The binder, a nanobody, covers a surface of a HIT domain-containing protein from Pseudomonadota that is formed by a helix, the loops beside it and the end of the chain. Hydrophobic side chains lie among charged ones there. Every structure and binding effect described here is computed, not measured.

Target sequence: MPDAFDLDARLASDSHFVADGPLSQLRLIDDTRFPWLVLVPRLAGASEWLDLPGDAQRLLLAEINQAGRLLRASGRCDKINIGALGNIVRQLHVHVVARVEGDSAWPGPVWGWGSMQRFGNEARDARLAELREKLSWERT

Starting nanobody: EVQLVESGGGQVETGGSLRLSCQASGSISSIFPMAWFRQRPGKEREFVATIFVESGTTTYGSSVKGRFTISRDNAKSTVYLQMNSLKPEDTAVYYCYALLRGSESWGQGTQVTVSS

This is the structural model for those sequences.
């Protein structure tokens, strides 16, 4: 058996599982203020993007692109913001956020801005269902 | 052009085992990352397992960990999926996936049916 991937407890508590990709879990950040996904590579001990093997880096890029396309398909989107920070949660995770001109943090980044506004159960379930319906790993 | 051809699907009882194969054909080398996805009836396509070329590292979706094993034969450009302890929930079309030079390739799929 390979080493078990173990999702960081803060990531688990602050997000909801959407789907597995070929490298990462795709998760919805539990915050109604912004359409906000995060990719968490399922590689034990992974901390930095640049330390991933080259083929894993390429899969992560494909997943980031898919997450961005998913967000654009799921609502109004003027820009996609992408970031990997990790100063608090050291487990490698890549944020992909849909931005609209005039959103509450515009034009600044969402990281560190304001306070998370968590989903209610029904809204969360509806959002997850919509994301899963629109997600496609199939090429056209 | 890379073509991916899956084989090994079929019908098996709960608790049984099957071994899927995916052979890459074409004019390329045998070394590139390969993965399995599946699509259960009425569900979105979901990740099953990936094997990385250089490291031999593997990763698995949460629904199959501990039961499925991905492996490869680089000389034959073939990836295998050993599926053990099969459950009715594993019934799906299983698709082979490869990422070669930034291009994603998919097979046409092989049906796995797990009966009660």
């Amino acid at each position: 058996m390979p080493d078990a991937f173990d999702l960081d407890a803060r990531l688990a508590s602050d997000s909801h599982f959407v789907a597995d990709g070929p490298l990462s879990q795709l998760r919805l950040i539990d915050d109604t203020r912004f359409p906000w996904l995060v990719l968490v590579p399922r590689l034990a001990g992974a901390s930095e993007w640049l330390d991933l093997p080259g083929d894993a880096q390429r899969l992560l890029l494909a997943e980031i692109n898919q997450a961005g396309r998913l967000l654009r398909a799921s609502g109004r989107c003027d820009k996609i913001n992408i970031g990997a920070l990790g100063n608090i949660v050291r487990q490698l995770h890549v944020h992909v956020v849909a931005r609209v001109e005039g959103d509450s943090a515009w034009p600044g980044p969402v990281w560190g801005w304001g306070s998370m506004q968590r989903f209610g159960n029904e809204a969360r379930d509806a959002r997850l269902a919509e994301l899963r319906e629109k997600l496609s790993w199939e090429r056209t | 052009e890379v073509q991916l051809v899956e084989s090994g699907g079929g019908q098996v009882e709960t608790g049984g085992s099957l071994r899927l194969s995916c052979q890459a054909s074409g004019s390329i080398s045998s070394i590139f990352p390969m993965a399995w996805f599946r699509q259960r009836p009425g569900k979105e396509r979901e990740f099953v397992a990936t094997i990385f070329v250089e490291s031999g590292t593997t990763t698995y979706g949460s629904s199959v960990k501990g039961r499925f094993t991905i492996s490869r034969d680089n000389a034959k450009s073939t990836v295998y999926l050993q599926m053990n302890s099969l459950k009715p929930e594993d019934t799906a079309v299983y698709y082979c996936y490869a990422l070669l030079r930034g291009s994603e390739s998919w097979g046409q799929g092989t049906q796995v049916t797990v009966s009660s």

Residues are numbered sequentially along each chain, not by an antibody scheme. All substitutions are in the binder. Each variant is made from, and compared with, the best design so far, called the template.

## Variant 1

Proline 33 to histidine in CDR1 is combined with threonine 50 to tryptophan in CDR2. Pro33 rests against target Asp55, and Thr50 hydrogen-bonds to the backbone of target Pro22. Predicted affinity decreases sharply, and no reliable complex emerges. Both replacements are bulkier and may crowd the interface, while tryptophan also removes the hydroxyl.

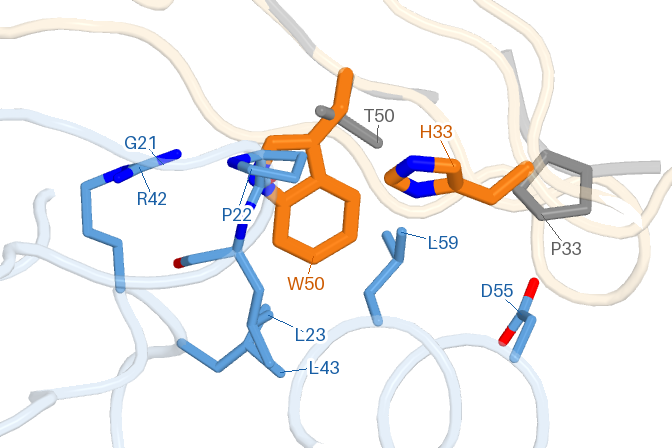
Histidine 33 and tryptophan 50 laid onto the template's pose near target Pro22 and Asp55, with old side chains gray, new ones orange and target residues blue. Here and below, any dashes link polar atoms that lie close in one sampled model; the text follows the consensus of the predictions, so the two can differ.

## Variant 2

The substitutions are proline 33 to lysine and, in CDR3, leucine 99 to isoleucine. Pro33 meets target Asp55, while Leu99 lies against target Arg58 and Leu59. This variant is predicted to bind far more weakly, and its placement is uncertain. Lysine could in principle pair with Asp55, but its length, or isoleucine's branching near the backbone, may spoil the fit.

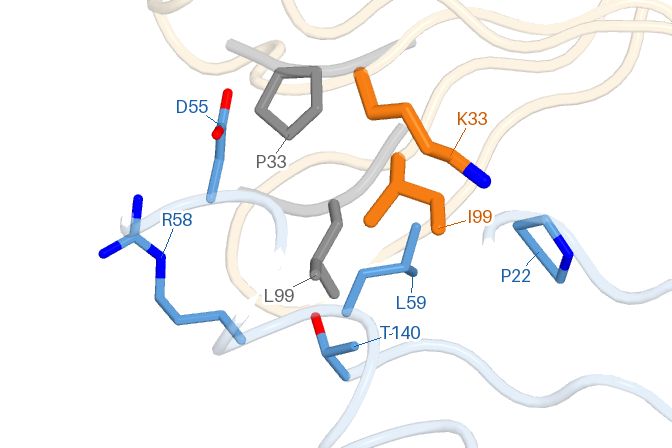
Lysine 33 and isoleucine 99 with target Asp55, Arg58 and Leu59.

## Variant 3

Phenylalanine 52 to aspartate accompanies leucine 99 to aspartate. Phe52, in CDR2, contacts target Leu23, Asp55, Ala56 and Leu59, and Leu99 shares that last residue. The modelled interface deteriorates severely, leaving no dependable binding arrangement. Burying carboxylates against a largely hydrophobic patch, close to the target's own Asp55, is probably costly.

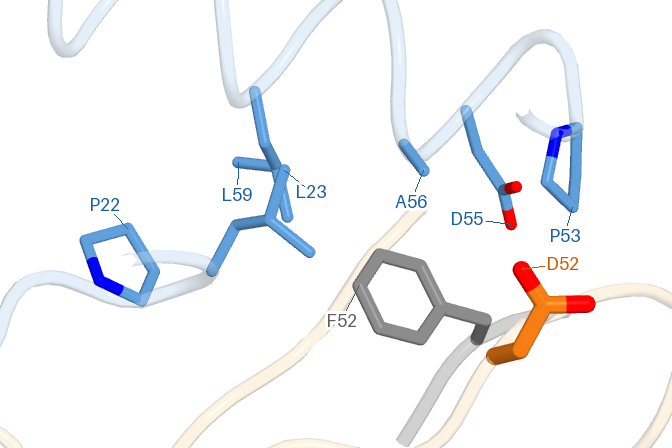
Aspartate 52 laid onto the template's pose near target Leu23, Asp55 and Leu59.

## Variant 4

Phenylalanine 52 to tyrosine is paired with glutamate 104 to arginine. Phe52 occupies the patch around target Leu23 and Leu59, whereas Glu104, in CDR3, only grazes target Ala62. Computed binding goes down steeply, and the nanobody cannot be placed with confidence. The added hydroxyl may lack room, or the charge reversal may be unfavorable.

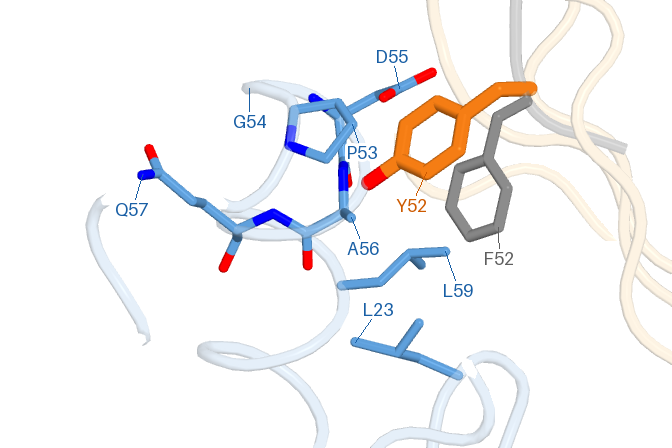
Tyrosine 52 laid onto the template's pose beside target Leu23, Asp55 and Ala56.

## Variant 5

This variant carries threonine 50 to serine and phenylalanine 52 to leucine. Thr50 bonds to the backbone of target Pro22, and Phe52 spans target Leu23, Asp55, Ala56 and Leu59. Predicted affinity increases, and the variant becomes the template.

Ser50 preserves the hydrogen bond, Leu52 retains contact with Leu23 and Asp55, and binder Tyr97 now reaches Pro22. Smaller side chains of similar chemistry may let the surfaces settle together, although neither substitution is tested alone.

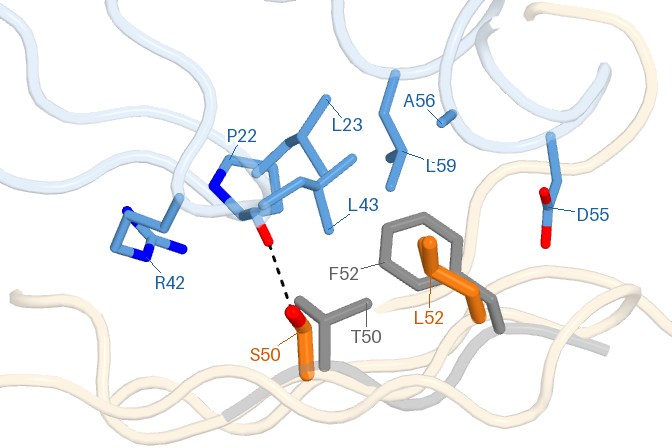
Serine 50 and leucine 52 with target Pro22, Leu23 and Asp55.

## Variant 6

Leucine 52 to phenylalanine restores the original ring, alongside threonine 59 to valine in CDR2. Leu52 touches target Leu23 and Asp55, and binder Thr59 hydrogen-bonds to target Arg42. The result is a large decrease in predicted affinity, with no well-defined complex. Valine resembles threonine in shape but cannot make that bond. Since the starting design accommodates Phe52, the missing hydroxyl is the likelier cause.

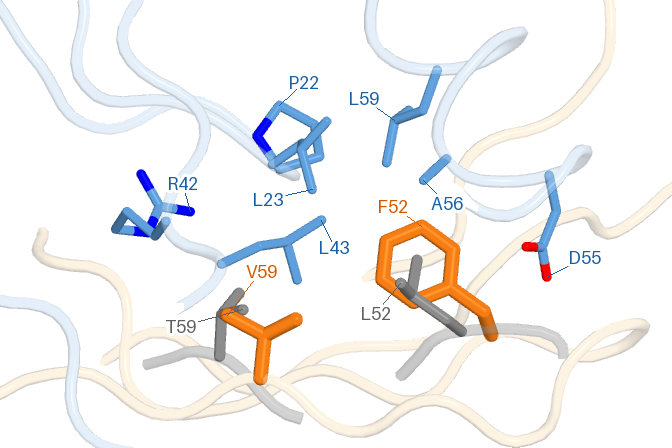
Phenylalanine 52 and valine 59 with target Leu23, Arg42 and Asp55.

## Variant 7

Proline 33 to arginine comes with tyrosine 97 to arginine in CDR3. In the template, Pro33 contacts target Asp55 and Leu59, and Tyr97 contacts target Pro22 and Leu59. The variant is predicted to bind much more weakly, and its orientation is unresolved. Long, charged side chains are probably poor partners for the nonpolar Leu59.

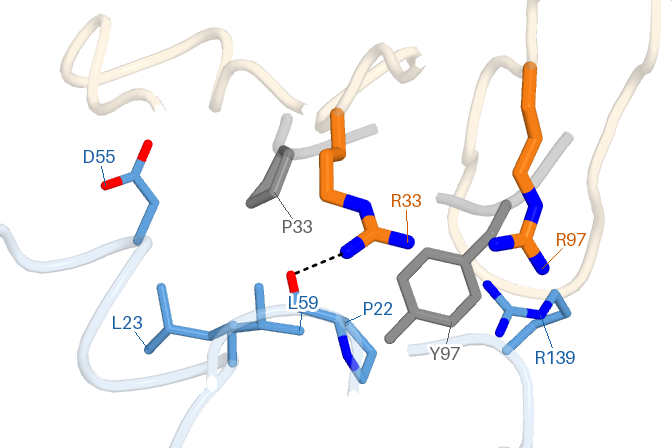
Arginines 33 and 97 near target Pro22, Asp55 and Leu59.

## Variant 8

The only substitution is glutamate 54 to glutamine, in CDR2. Glu54 lies against target Pro53 and Asp55, hydrogen-bonds to the backbone of target Gly54, and bonds through its own backbone to Asp55, despite their like charges. Computed binding goes down.

Gln54 keeps these bonds and adds another to Asp55, though it leaves Pro53. The contacts do not readily explain the decrease, but the negative charge may be useful near target Arg58.

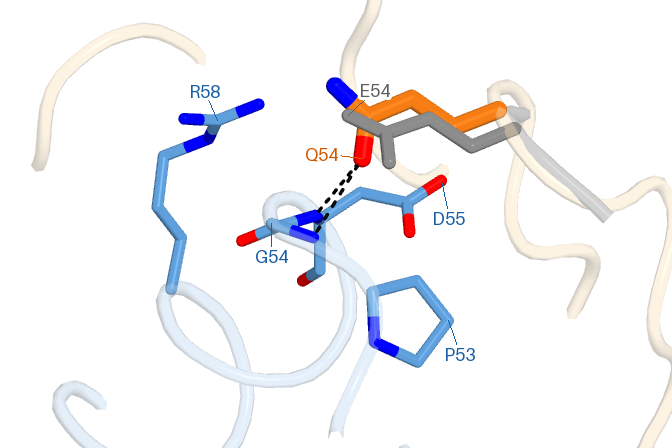
Glutamine 54 with target Pro53, Gly54, Asp55 and Arg58.

## Variant 9

Glutamate 54 to histidine replaces the same residue, which lies along target Pro53, Gly54 and Asp55. Here the modelled interface deteriorates greatly, and no convincing complex forms. Histidine, like glutamine, gives up the negative charge, and its rigid ring may also fit this edge poorly.

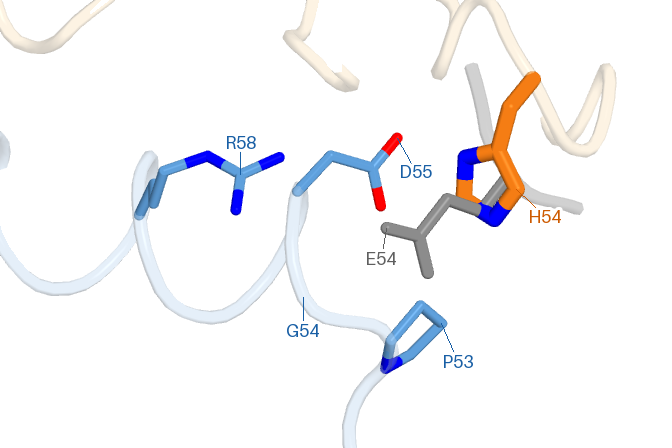
Histidine 54 laid onto the template's pose near target Pro53, Gly54, Asp55 and Arg58.

## Variant 10

Proline 33 to phenylalanine alone alters the contact with target Asp55 and Leu59. Predicted affinity decreases drastically, with no trustworthy placement. Hydrophobic character thus seems insufficient here. Every replacement tried at this position is larger and lacks proline's backbone constraint, so either space or loop shape may matter.

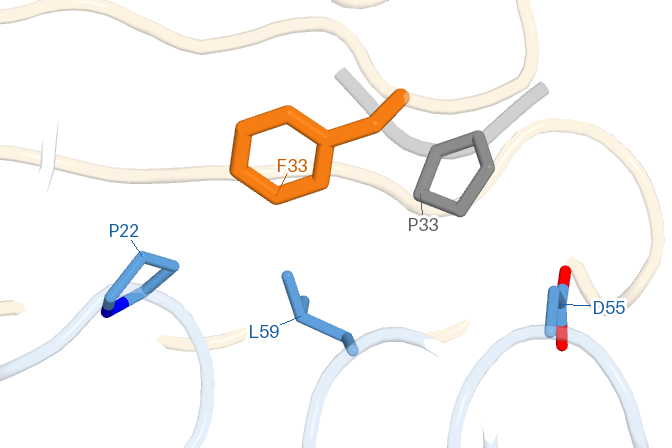
Phenylalanine 33 with target Pro22, Asp55 and Leu59.

## Variant 11

Serine 50 to tryptophan is joined by tyrosine 97 to tryptophan. Ser50 bonds to the backbone of target Pro22, and Tyr97 lies against Pro22 and target Leu59. Computed binding goes far down, and the complex is left undetermined. The large indole rings probably overfill the space around Pro22, and the serine's hydrogen bond is forfeited.

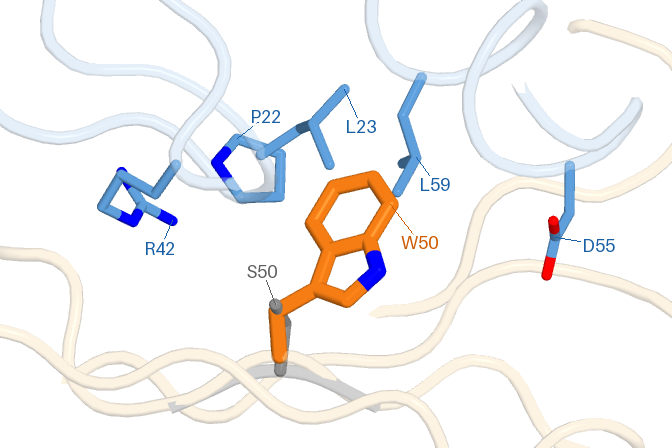
Tryptophan 50 laid onto the template's pose near target Pro22, Leu23 and Arg42.

## Variant 12

Phenylalanine 32 to leucine changes a CDR1 residue that has no persistent contact with the target. The variant is predicted to bind more tightly and becomes the template.

Leu32 makes no lasting contact either, but the framework contacts shift. Binder Arg45 gains a hydrogen bond to the backbone of target Trp137 and loses its salt bridge to target Glu138. That glutamate also parts from binder Trp106 and meets the like-charged binder Glu44. These mixed changes do not explain the gain, which may arise indirectly through loop packing.

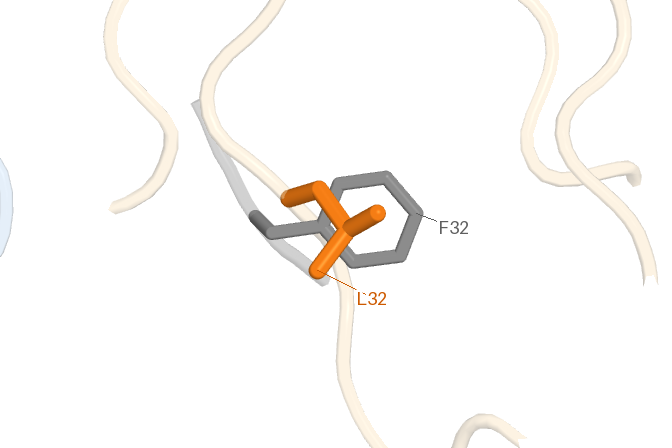
Leucine 32, with no target residue close enough to be drawn.

## Variant 13

Two CDR3 substitutions are made, leucine 99 to valine and arginine 101 to glutamate. Leu99 contacts target Arg58, Leu59 and Ala62, while Arg101 has no regular partner on the target. The modelled interface deteriorates markedly.

Val99 reaches only Leu59, Glu101 stays unengaged, and binder Arg45 loses hydrogen bonds to the backbone of target Trp137 and Arg139. Either the reduced packing or the charge reversal could be responsible.

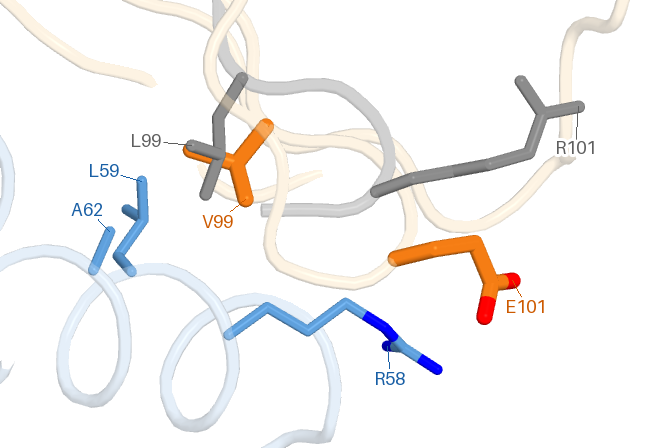
Valine 99 and glutamate 101 with target Arg58, Leu59 and Ala62.

## Variant 14

Valine 53 to threonine, in CDR2, is combined with arginine 101 to glutamate. Val53 rests on target Asp55 and bonds to it through its own backbone, whereas Arg101 makes no sustained contact. Predicted affinity decreases.

Thr53 keeps the bond but loses the packing, and binder Arg45 again releases the backbone of target Trp137. Glu101, still without a partner, is common to this variant and the previous one, which suggests an indirect cost without proving it.

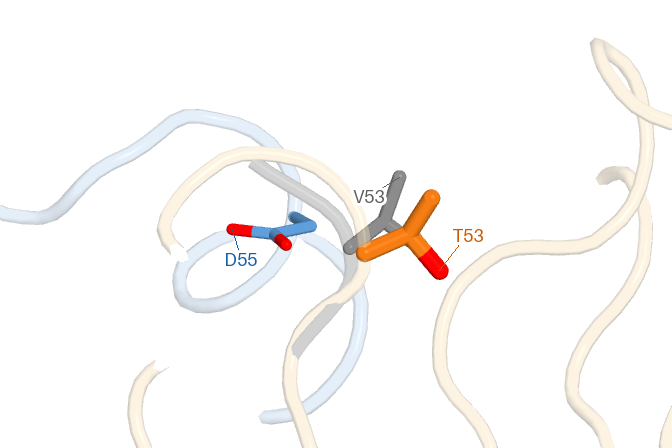
Threonine 53 beside target Asp55.

## Variant 15

Threonine 57 to isoleucine, in CDR2, accompanies leucine 99 to valine. Thr57 only brushes target Leu43, and Leu99 contacts target Arg58, Leu59 and Ala62. Computed binding goes up substantially, and both substitutions are kept.

Ile57 settles against target Pro53, while Val99 touches only Leu59. Binder Leu32, Ser50 and Leu52 gain packing on target Arg58, Pro22 and Leu59, respectively, although hydrogen bonds from binder Arg45, Val53 and Glu54 are lost. Better nonpolar packing plausibly outweighs these losses. Val99 is evidently compatible with a favorable prediction, which casts more suspicion on Glu101 in variant 13, but its own contribution is not isolated.

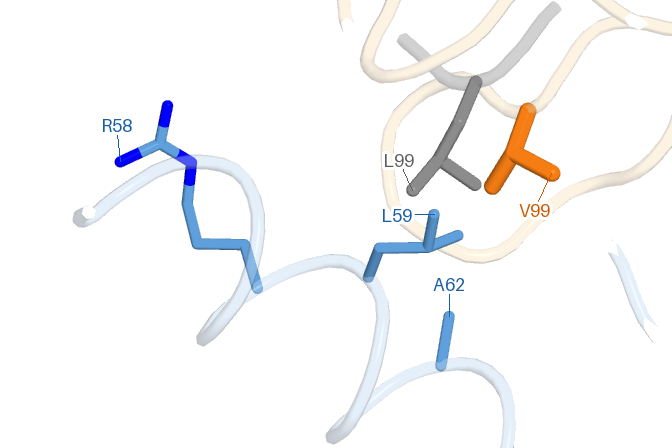
Valine 99 with target Arg58, Leu59 and Ala62.

## The resulting design

Variant 15 is the best design overall. It carries Leu32, Ser50, Leu52, Ile57 and Val99, and is predicted to bind far more tightly than the starting nanobody, with a confidently modelled interface.

Final nanobody: EVQLVESGGGQVETGGSLRLSCQASGSISSILPMAWFRQRPGKEREFVASILVESGITTYGSSVKGRFTISRDNAKSTVYLQMNSLKPEDTAVYYCYAVLRGSESWGQGTQVTVSS

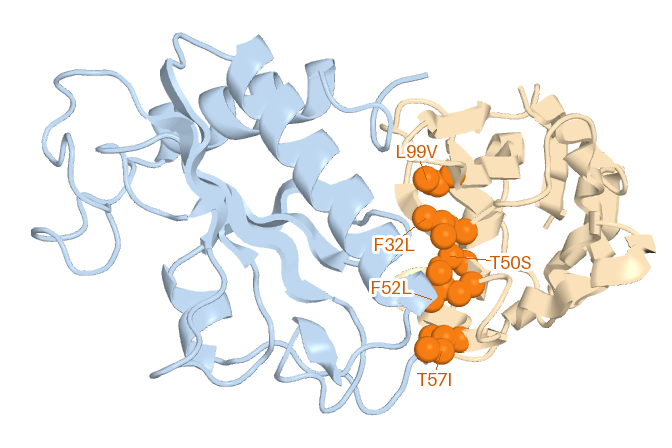
The final complex, with the target pale blue, the binder pale orange and side chains that differ from the start shown as orange spheres.

## What the predictions favor

The predictions favor compact hydrophobic side chains around target Leu59, supplied by binder Leu32, Pro33, Leu52 and Val99, with Ile57 covering target Pro53. Small hydroxyl residues suit binder positions 50 and 59, which hydrogen-bond to the backbone of target Pro22 and to target Arg42. Glutamate is preferred at binder position 54, where it finally forms a salt bridge with target Arg58.

The binder's aromatic Phe47 and Tyr97 cover target Pro22, and Phe37 and Tyr97 meet target Trp137. Binder Arg45 and Glu104 add hydrogen bonds along the target's tail.

The models argue against replacing Pro33 with a larger residue. They also suggest avoiding tryptophan at binder position 50, charges against the Leu59 patch, loss of the Thr59 hydroxyl and glutamate at position 101, though these cautions rest on paired substitutions.